Student: What is the target, and where does the binder sit?

Tutor: It is a bacterial N-acetylglucosaminyl deacetylase of the LmbE family. The site is a helical stretch and nearby loop, with exposed leucines and threonines between two acidic patches.

Student: The target sequence is: MDVNALLAKPELKDCQKVLCIQPHPDDNEIGMGGVIAKLAKEGCEIHYLTVTDGRLGDAGSSYTPDQLAEVRKQEAEDAGRLLGAQKFYWLGHKDGSLNDVPSLAGEIAEIIRSEQYDTVFCPDPWLTYEAHYDHVVTGKASAQAAISCSLKSYPEGTKTNPCNLQAVGFYFTGNPNAIVDITDYFDLKFKAIAAHQTQMNEETLALYRTYFTLRGNQLTQNEDKIGEGLKMLRPIHLHCFPEALDIK

The starting minibinder, 94 residues long, is: MSKRELRRRVRELVRQVMDVYERMPPSDRRELFREHPVMRYIMEFIKILRERLRRLGDRYDFSPIMLDAFIILLEAALRRLEEFIEELRRRRGQ

Structure prediction before any mutation:
């Protein structure tokens, strides 16, 4: 008998009201768009939190950074609505600027507490070779918020009630422990990605589709199914728990 | 479309894409990749796919889902190549 028998991973079927946290506009669609669509179809209430404004994501456009941030806000909300997201929070940080995990964790925790989510999703901040520091900071801050939002006085000065999350799901992970069959939602995922018109052209979308089909078949071990992978953990797994890497 | 028809379409598209690409002067290929960086990765993949199709013939076992993804990729690549070649002609025809 091992620790996994005592402290099992959380289950996606237990998600009822969730926050999908993204460093930049489009990260939720790219990283977990199939899972979002599936959860929404199954009746889960989906909210988005976007940490930065995406102003540096120039894909050959003539927009200034300020103009791009404004356009990308609309693109991200359109994309999220296609997947079934109902509410959108924006922290307004500048793309490329994140460096303060404790401060961001407090901002995220207040949103979690105010809405009483049961689950949050964020990028895996431990992804090997992830060079974009906004992803690392966002994932670490989200994980910190997840273990701290149940504390009465966190963050300092809070007026909201403590929140007991049942789960944190990490997308963009090399170590998934939950493989979700998204075959029936795969086209909808790409419709949502395509809503990011400043970021996506035909060949880029086609390359993503090839990649996600290859990866999705590998994740399911079934060439007729497309999987999307998450690392699902409980808050207890994210603090002083050496076996967290091995939770199945 | 049947799996056999999908495989035939993939082979046809690979030939079409590579014919257009290989007729481009090397300087035009460099300009393509400068302006459309993602096309570098796409062309590298198509070359790999062409070699696998040549080596395996009818023995390759891509599912219909994967064959559809290849067709979408190949059609996107062909359209970009043709659009770019026409754009270069417009730039040079003045």
């Amino acid at each position: 008998m091992d620790v996994n028998a005592l402290l099992a991973k959380p289950e996606l079927k237990d998600c009822q009201k969730v926050l999908c946290i993204q460093p930049h506009p489009d990260d939720n669609e790219i990283g977990m768009g199939g899972v979002i669509a599936k959860l929404a179809k199954e009746g889960c209430e989906i909210h988005y939190l976007t940490v930065t404004d995406g102003r540096l994501g120039d894909a050959g456009s003539s927009y200034t950074p300020d103009q791009l941030a404004e356009v990308r806000k609309q693109e991200a909300e359109d994309a999220g609505r296609l997947l079934g997201a109902q509410k959108f929070y924006w922290l307004g940080h500048k793309d490329g600027s994140l460096n303060d995990v404790p401060s961001l964790a407090g901002e995220i925790a207040e949103i979690i507490r105010s809405e009483q989510y049961d689950t949050v999703f964020c990028p895996d901040p431990w992804l090997t070779y992830e060079a974009h520091y906004d992803h690392v900071v966002t994932g670490k801050a989200s994980a910190q918020a997840a273990i701290s939002c149940s504390l009465k006085s966190y963050p300092e000065g809070t007026k909201t009630n403590p929140c007991n999350l049942q789960a944190v799901g990490f997308y963009f992970t090399g170590n998934p422990n939950a493989i979700v069959d998204i075959t029936d939602y795969f086209d909808l995922k790409f419709k949502a990605i395509a809503a990011h018109q400043t970021q996506m052209n035909e060949e880029t979308l086609a390359l993503y589709r090839t990649y996600f089909t290859l990866r999705g078949n590998q994740l399911t071990q079934n060439e007729d199914k497309i999987g999307e992978g998450l690392k699902m953990l409980r808050p207890i797994h994210l603090h002083c728990f050496p076996e967290a890497l091995d939770i199945k | 479309m049947s799996k056999r028809e999908l495989r035939r379409r993939v082979r046809e598209l690979v030939r079409q894409v590579m014919d257009v690409y290989e007729r481009m002067p090397p300087s035009d290929r460099r300009e393509l990749f400068r302006e459309h960086p993602v096309m570098r990765y796409i062309m590298e993949f198509i070359k790999i796919l062409r070699e696998r199709l040549r080596r395996l013939g009818d023995r390759y076992d891509f599912s219909p889902i994967m064959l559809d993804a290849f067709i979408i990729l190949l059609e996107a690549a062909l359209r970009r190549l043709e659009e770019f070649i026409e754009e270069l002609r417009r730039r040079r025809g003045q």

How do they meet?

Tutor: Mainly through the binder's third and fourth helices, which cover the target from E202 and E203 to L214. The loop between them reaches target E223. All structures and outcomes here are computed from modeled complexes, not measured.

Student: What happens with F to M at binder position 70 and L to A at 73?

Tutor: Predicted binding is much weaker. In the fourth helix, F70 rests on target T210 and L73 on A206 and L207. The mutant has no reliable placement, perhaps because it loses central hydrophobic bulk.

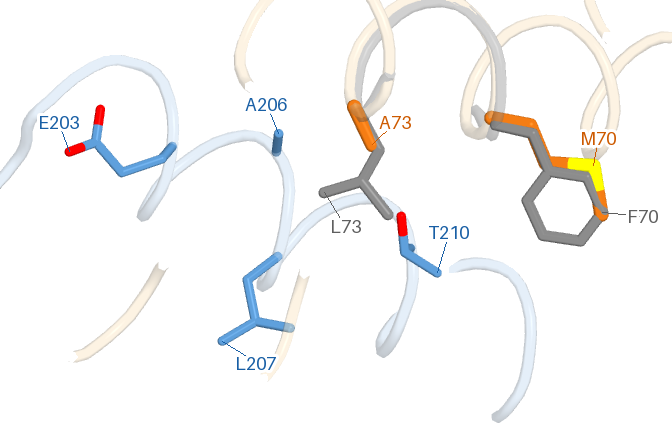
Replacements L to A at 73 and F to M at 70 near target A206, L207 and T210, with old side chains gray, new ones orange and target residues blue. Only one of the repeated predictions is pictured each time, with dashes for its possible hydrogen bonds; a bond that most other predictions lack is treated as absent in the text.

Student: And I to L at position 42 with S to W at 63?

Tutor: This mutant underperforms badly in silico. I42, in the third helix, contacts target E203 and L207, while loop residue S63 hydrogen-bonds to the backbone of target E223. The complex becomes uncertain, and tryptophan may be unable to replace that small hydroxyl.

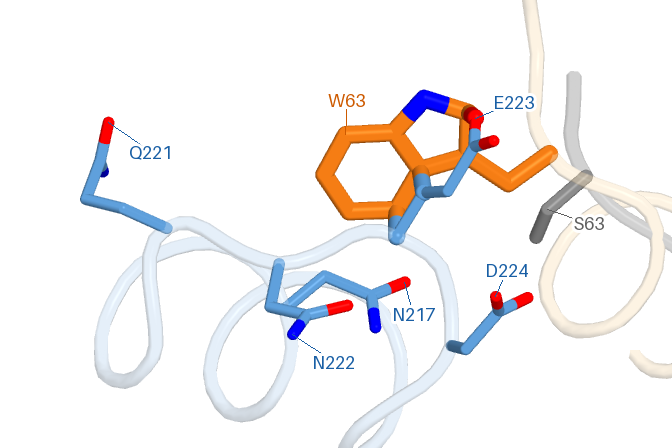
S to W at position 63, near target E223 and D224.

Student: What about I to V at position 72 and R to I at 80?

Tutor: The pair is expected to hurt. V72 keeps target R209 but loses A206. I80 still touches target E203 but cannot form arginine's salt bridge, and binder M39 loses E203 too.

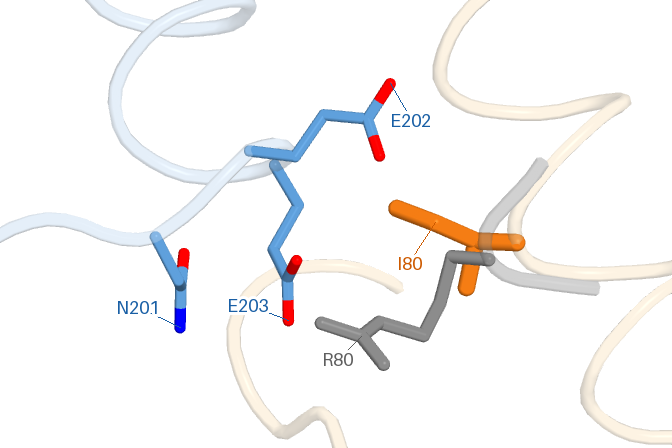
R to I at position 80, beside target E202 and E203.

Student: Take H to F at position 36 and M to L at 66.

Tutor: That is computed to be favorable, so both replacements enter the best design so far. Loop residue H36 grazes target E203, and F36 only brushes N201 and E203. L66 keeps methionine's contacts with target T213 and L214 but gives up T210. Less flexible leucine may suit that patch, though the contacts don't explain the gain.

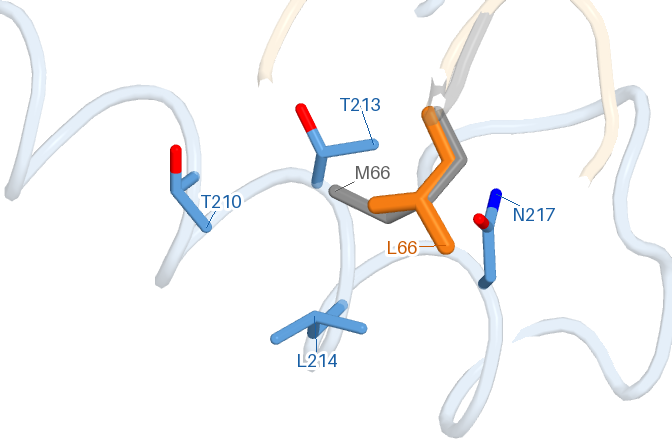
M to L at position 66, near target T210, T213 and L214.

Student: From there, F to G at position 36 and R to V at 79?

Tutor: They are predicted to be very harmful. Neither new residue holds a steady target contact, and R79's salt bridge to target E202 disappears. Binder V38 and Y41 pick up packing on E203 and L207, while A76 loses E203.

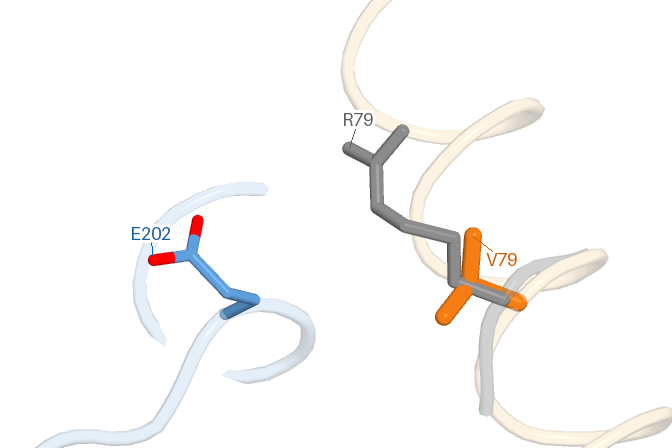
R to V at position 79, beside target E202.

Student: How about F to S at position 36 and A to I at 69?

Tutor: Predicted binding drops sharply, and the binder's position is unresolved. F36 makes only glancing contact, but A69 lies against target T213, where isoleucine may not fit.

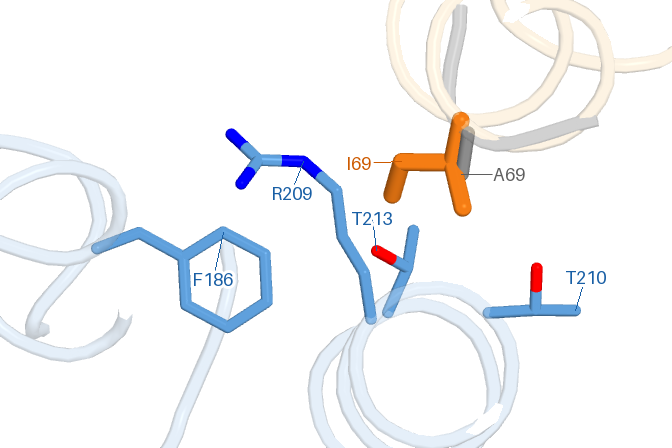
A to I at position 69, overlaid on the earlier design's pose, near target T210 and T213.

Student: And V to L at position 38 with A to S at 76?

Tutor: The combination is computed to be strongly unfavorable. Residue 38 moves from target L207 to T204, trading a hydrophobic partner for a more polar one. A76 touches target E202 and E203, whereas serine keeps only E202.

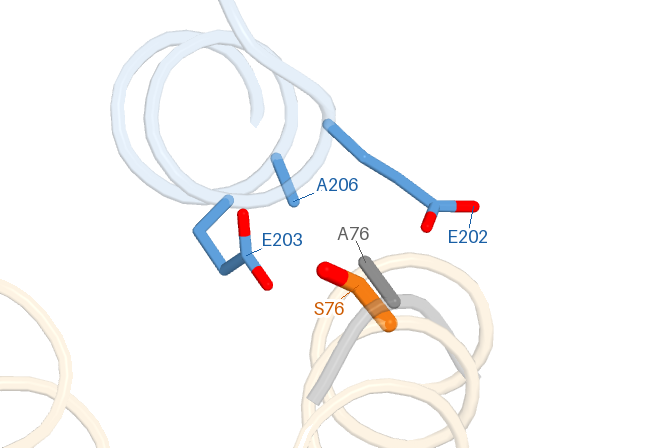
A to S at position 76, near target E202, E203 and A206.

Student: What do Y to F at position 41 and R to M at 80 do?

Tutor: They are expected to hurt considerably. Y41 only skims target L207, while R80 pairs with E203. No dependable complex emerges, and the missing positive charge is a plausible cause, as with isoleucine there.

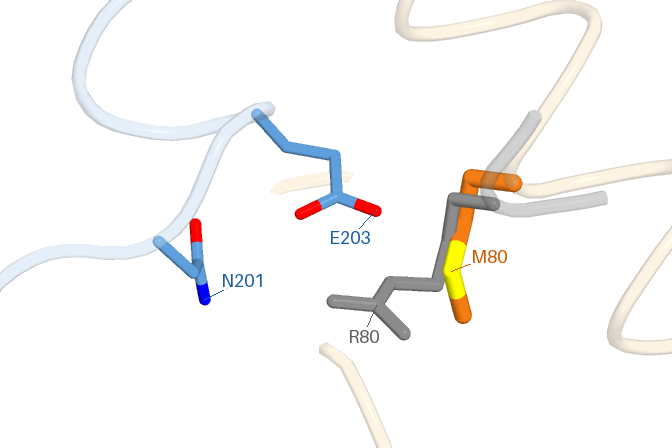
R to M at position 80, near target N201 and E203.

Student: Suppose V to A at position 38 and A to R at 76.

Tutor: In silico, this underperforms by a wide margin, with no trustworthy pose. Alanine offers target L207 less than V38 does. Arginine might seem suited to target E202 and E203, but could be too long for alanine's place.

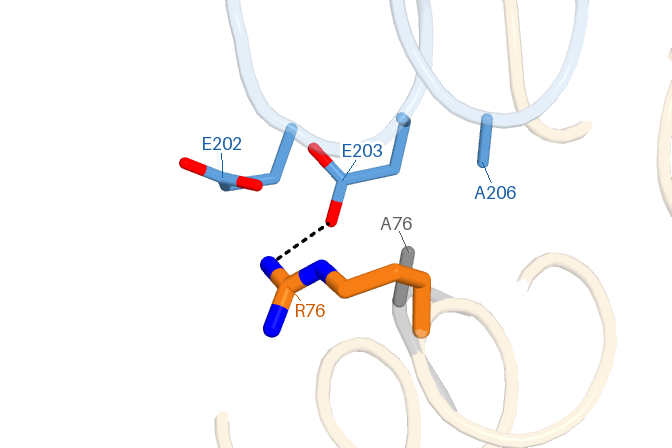
A to R at position 76, near target E202, E203 and A206.

Student: And F to R at position 36 with S to Y at 63?

Tutor: Predicted binding is far weaker, and the docking is doubtful. F36's light contact is at stake, as is S63's hydrogen bond to target E223, which a bulky ring probably cannot reproduce.

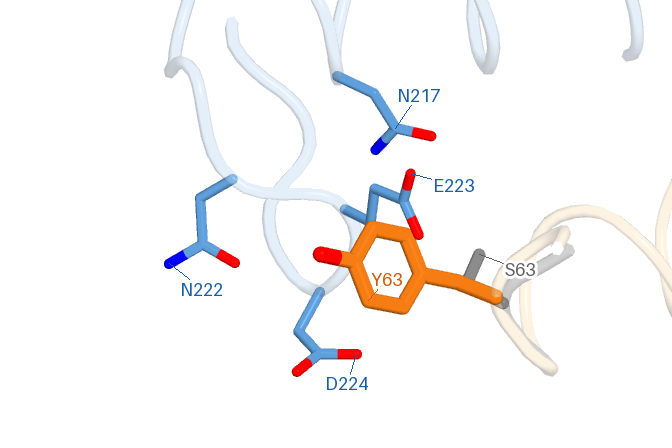
S to Y at position 63, overlaid on the earlier design's pose, near target E223 and D224.

Student: What if V to A at position 38 comes with A to L at 76?

Tutor: That is predicted to be very harmful. Residue 38 shifts from target L207 to E203. L76 keeps E202 and E203, but binder I72, L73 and R80 lose packing on A206, L207 and E203 respectively, as though leucine props the helix away. Binder D61 also nears the like-charged E223.

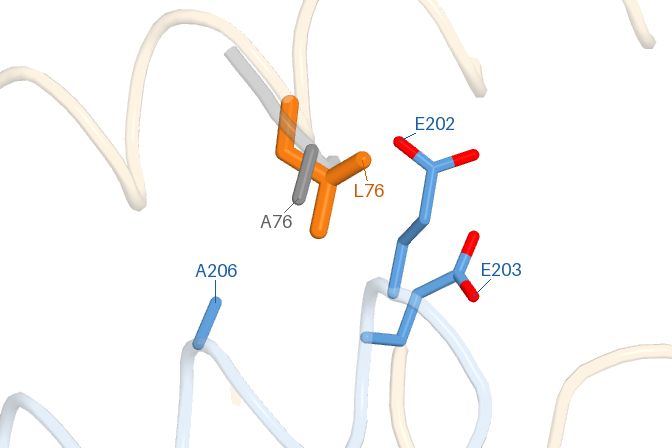
A to L at position 76, near target E202, E203 and A206.

Student: How do Y to T at position 41 and I to E at 72 fare?

Tutor: The mutant outperforms in silico and becomes the best design so far. T41 packs against target L207, which tyrosine hardly reaches. E72 trades isoleucine's packing on A206 and R209 for a salt bridge to R209, and binder A69 gains a backbone hydrogen bond to T210. Together these apparently outweigh binder D61 approaching target E223.

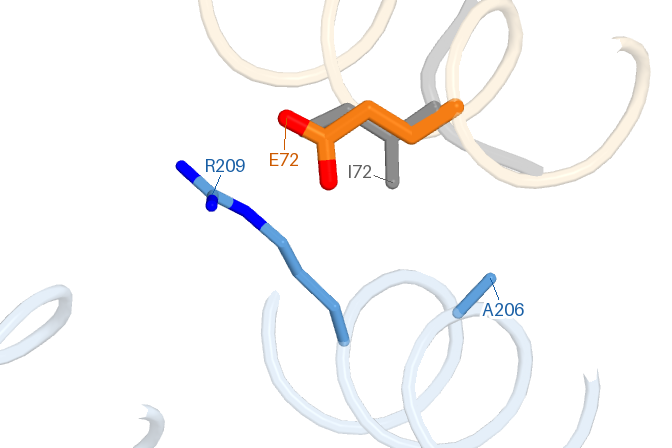
I to E at position 72, beside target A206 and R209.

Student: On that design, F to L at position 45 and A to Q at 76?

Tutor: They are computed to be highly unfavorable. F45 spans target T210 and L214, but the smaller leucine reaches only T210. Q76 keeps E202 and swaps E203 for A206, and A69's hydrogen bond is lost.

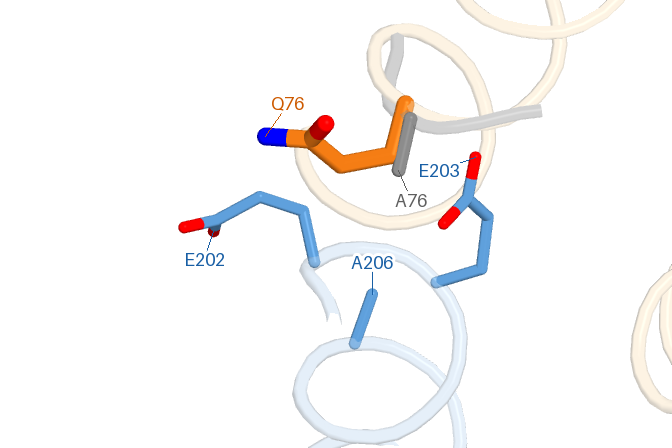
A to Q at position 76, near target E202, E203 and A206.

Student: What about S to Y at position 63 and L to M at 73?

Tutor: Expect them to hurt a great deal. Y63 lies against target E223 and D224 without serine's hydrogen bond. M73 keeps A206 and T210 but releases L207. Binder V38 picks up L207 and D61 leaves E223, but A69's hydrogen bond goes.

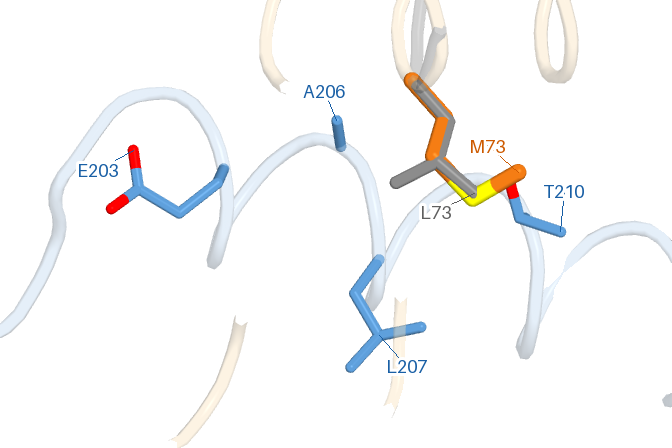
L to M at position 73, near target A206, L207 and T210.

Student: And I to T at position 65 with L to D at 73?

Tutor: Predicted binding is much weaker, with no convincing arrangement. I65 rests on target D224 and L73 on A206, L207 and T210. Burying aspartate against that largely nonpolar patch is probably costly.

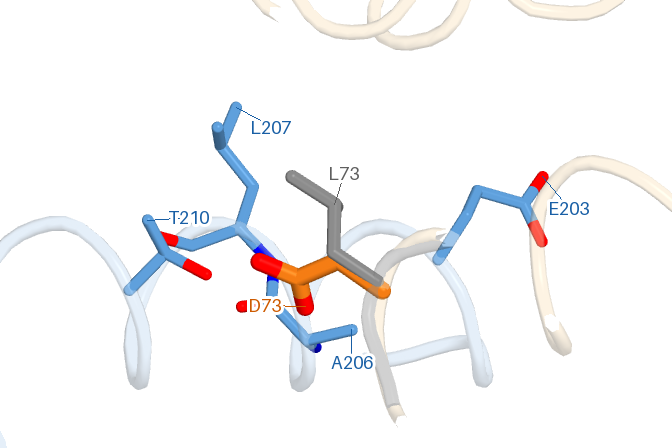
L to D at position 73, overlaid on the earlier design's pose, near target A206, L207 and T210.

Student: Consider F to N at position 36 and M to E at 39.

Tutor: This is predicted to be severely harmful. N36 makes no lasting target contact, and A69's hydrogen bond disappears. Where M39 packs against target E203, glutamate brings a like charge, suggesting repulsion.

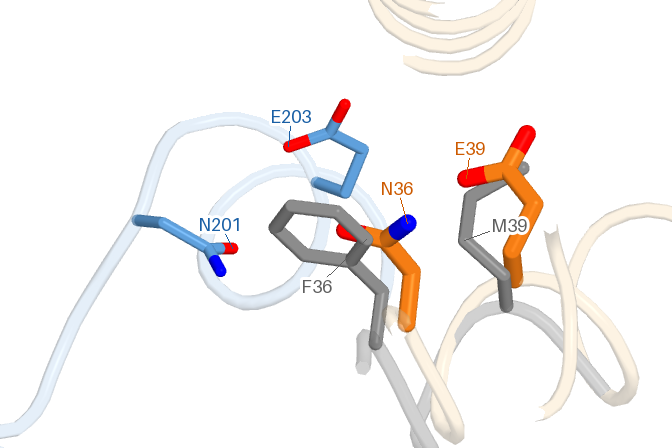
M to E at position 39 and F to N at 36, near target N201 and E203.

Student: Which design is best overall?

Tutor: The one carrying F36, T41, L66 and E72. Its modeled interface is confident, and its predicted binding is far stronger than the starting design's. Its sequence is: MSKRELRRRVRELVRQVMDVYERMPPSDRRELFREFPVMRTIMEFIKILRERLRRLGDRYDFSPILLDAFIELLEAALRRLEEFIEELRRRRGQ

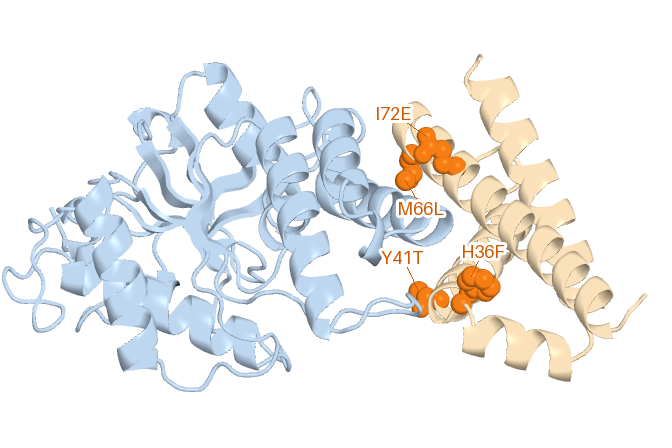
The final complex, with the target pale blue, the binder pale orange and side chains that differ from the start as orange spheres.

Student: So what does this target want from a binder?

Tutor: The replacements come in pairs, so single-position lessons are inferences. The predictions favor a hydrophobic center, with binder I42, F45, L66, F70 and L73 covering the target from A206 to L214, and T41 against L207. Around it they favor complementary charges: R79 and R80 facing target E202 and E203, and E72 facing R209.

They also favor small residues at close approaches: alanine at binder positions 69 and 76, and serine at 63 to bond with the target's backbone. Avoid enlarging those, shrinking or charging L73, removing either arginine, or placing an acid at 39, beside target E203.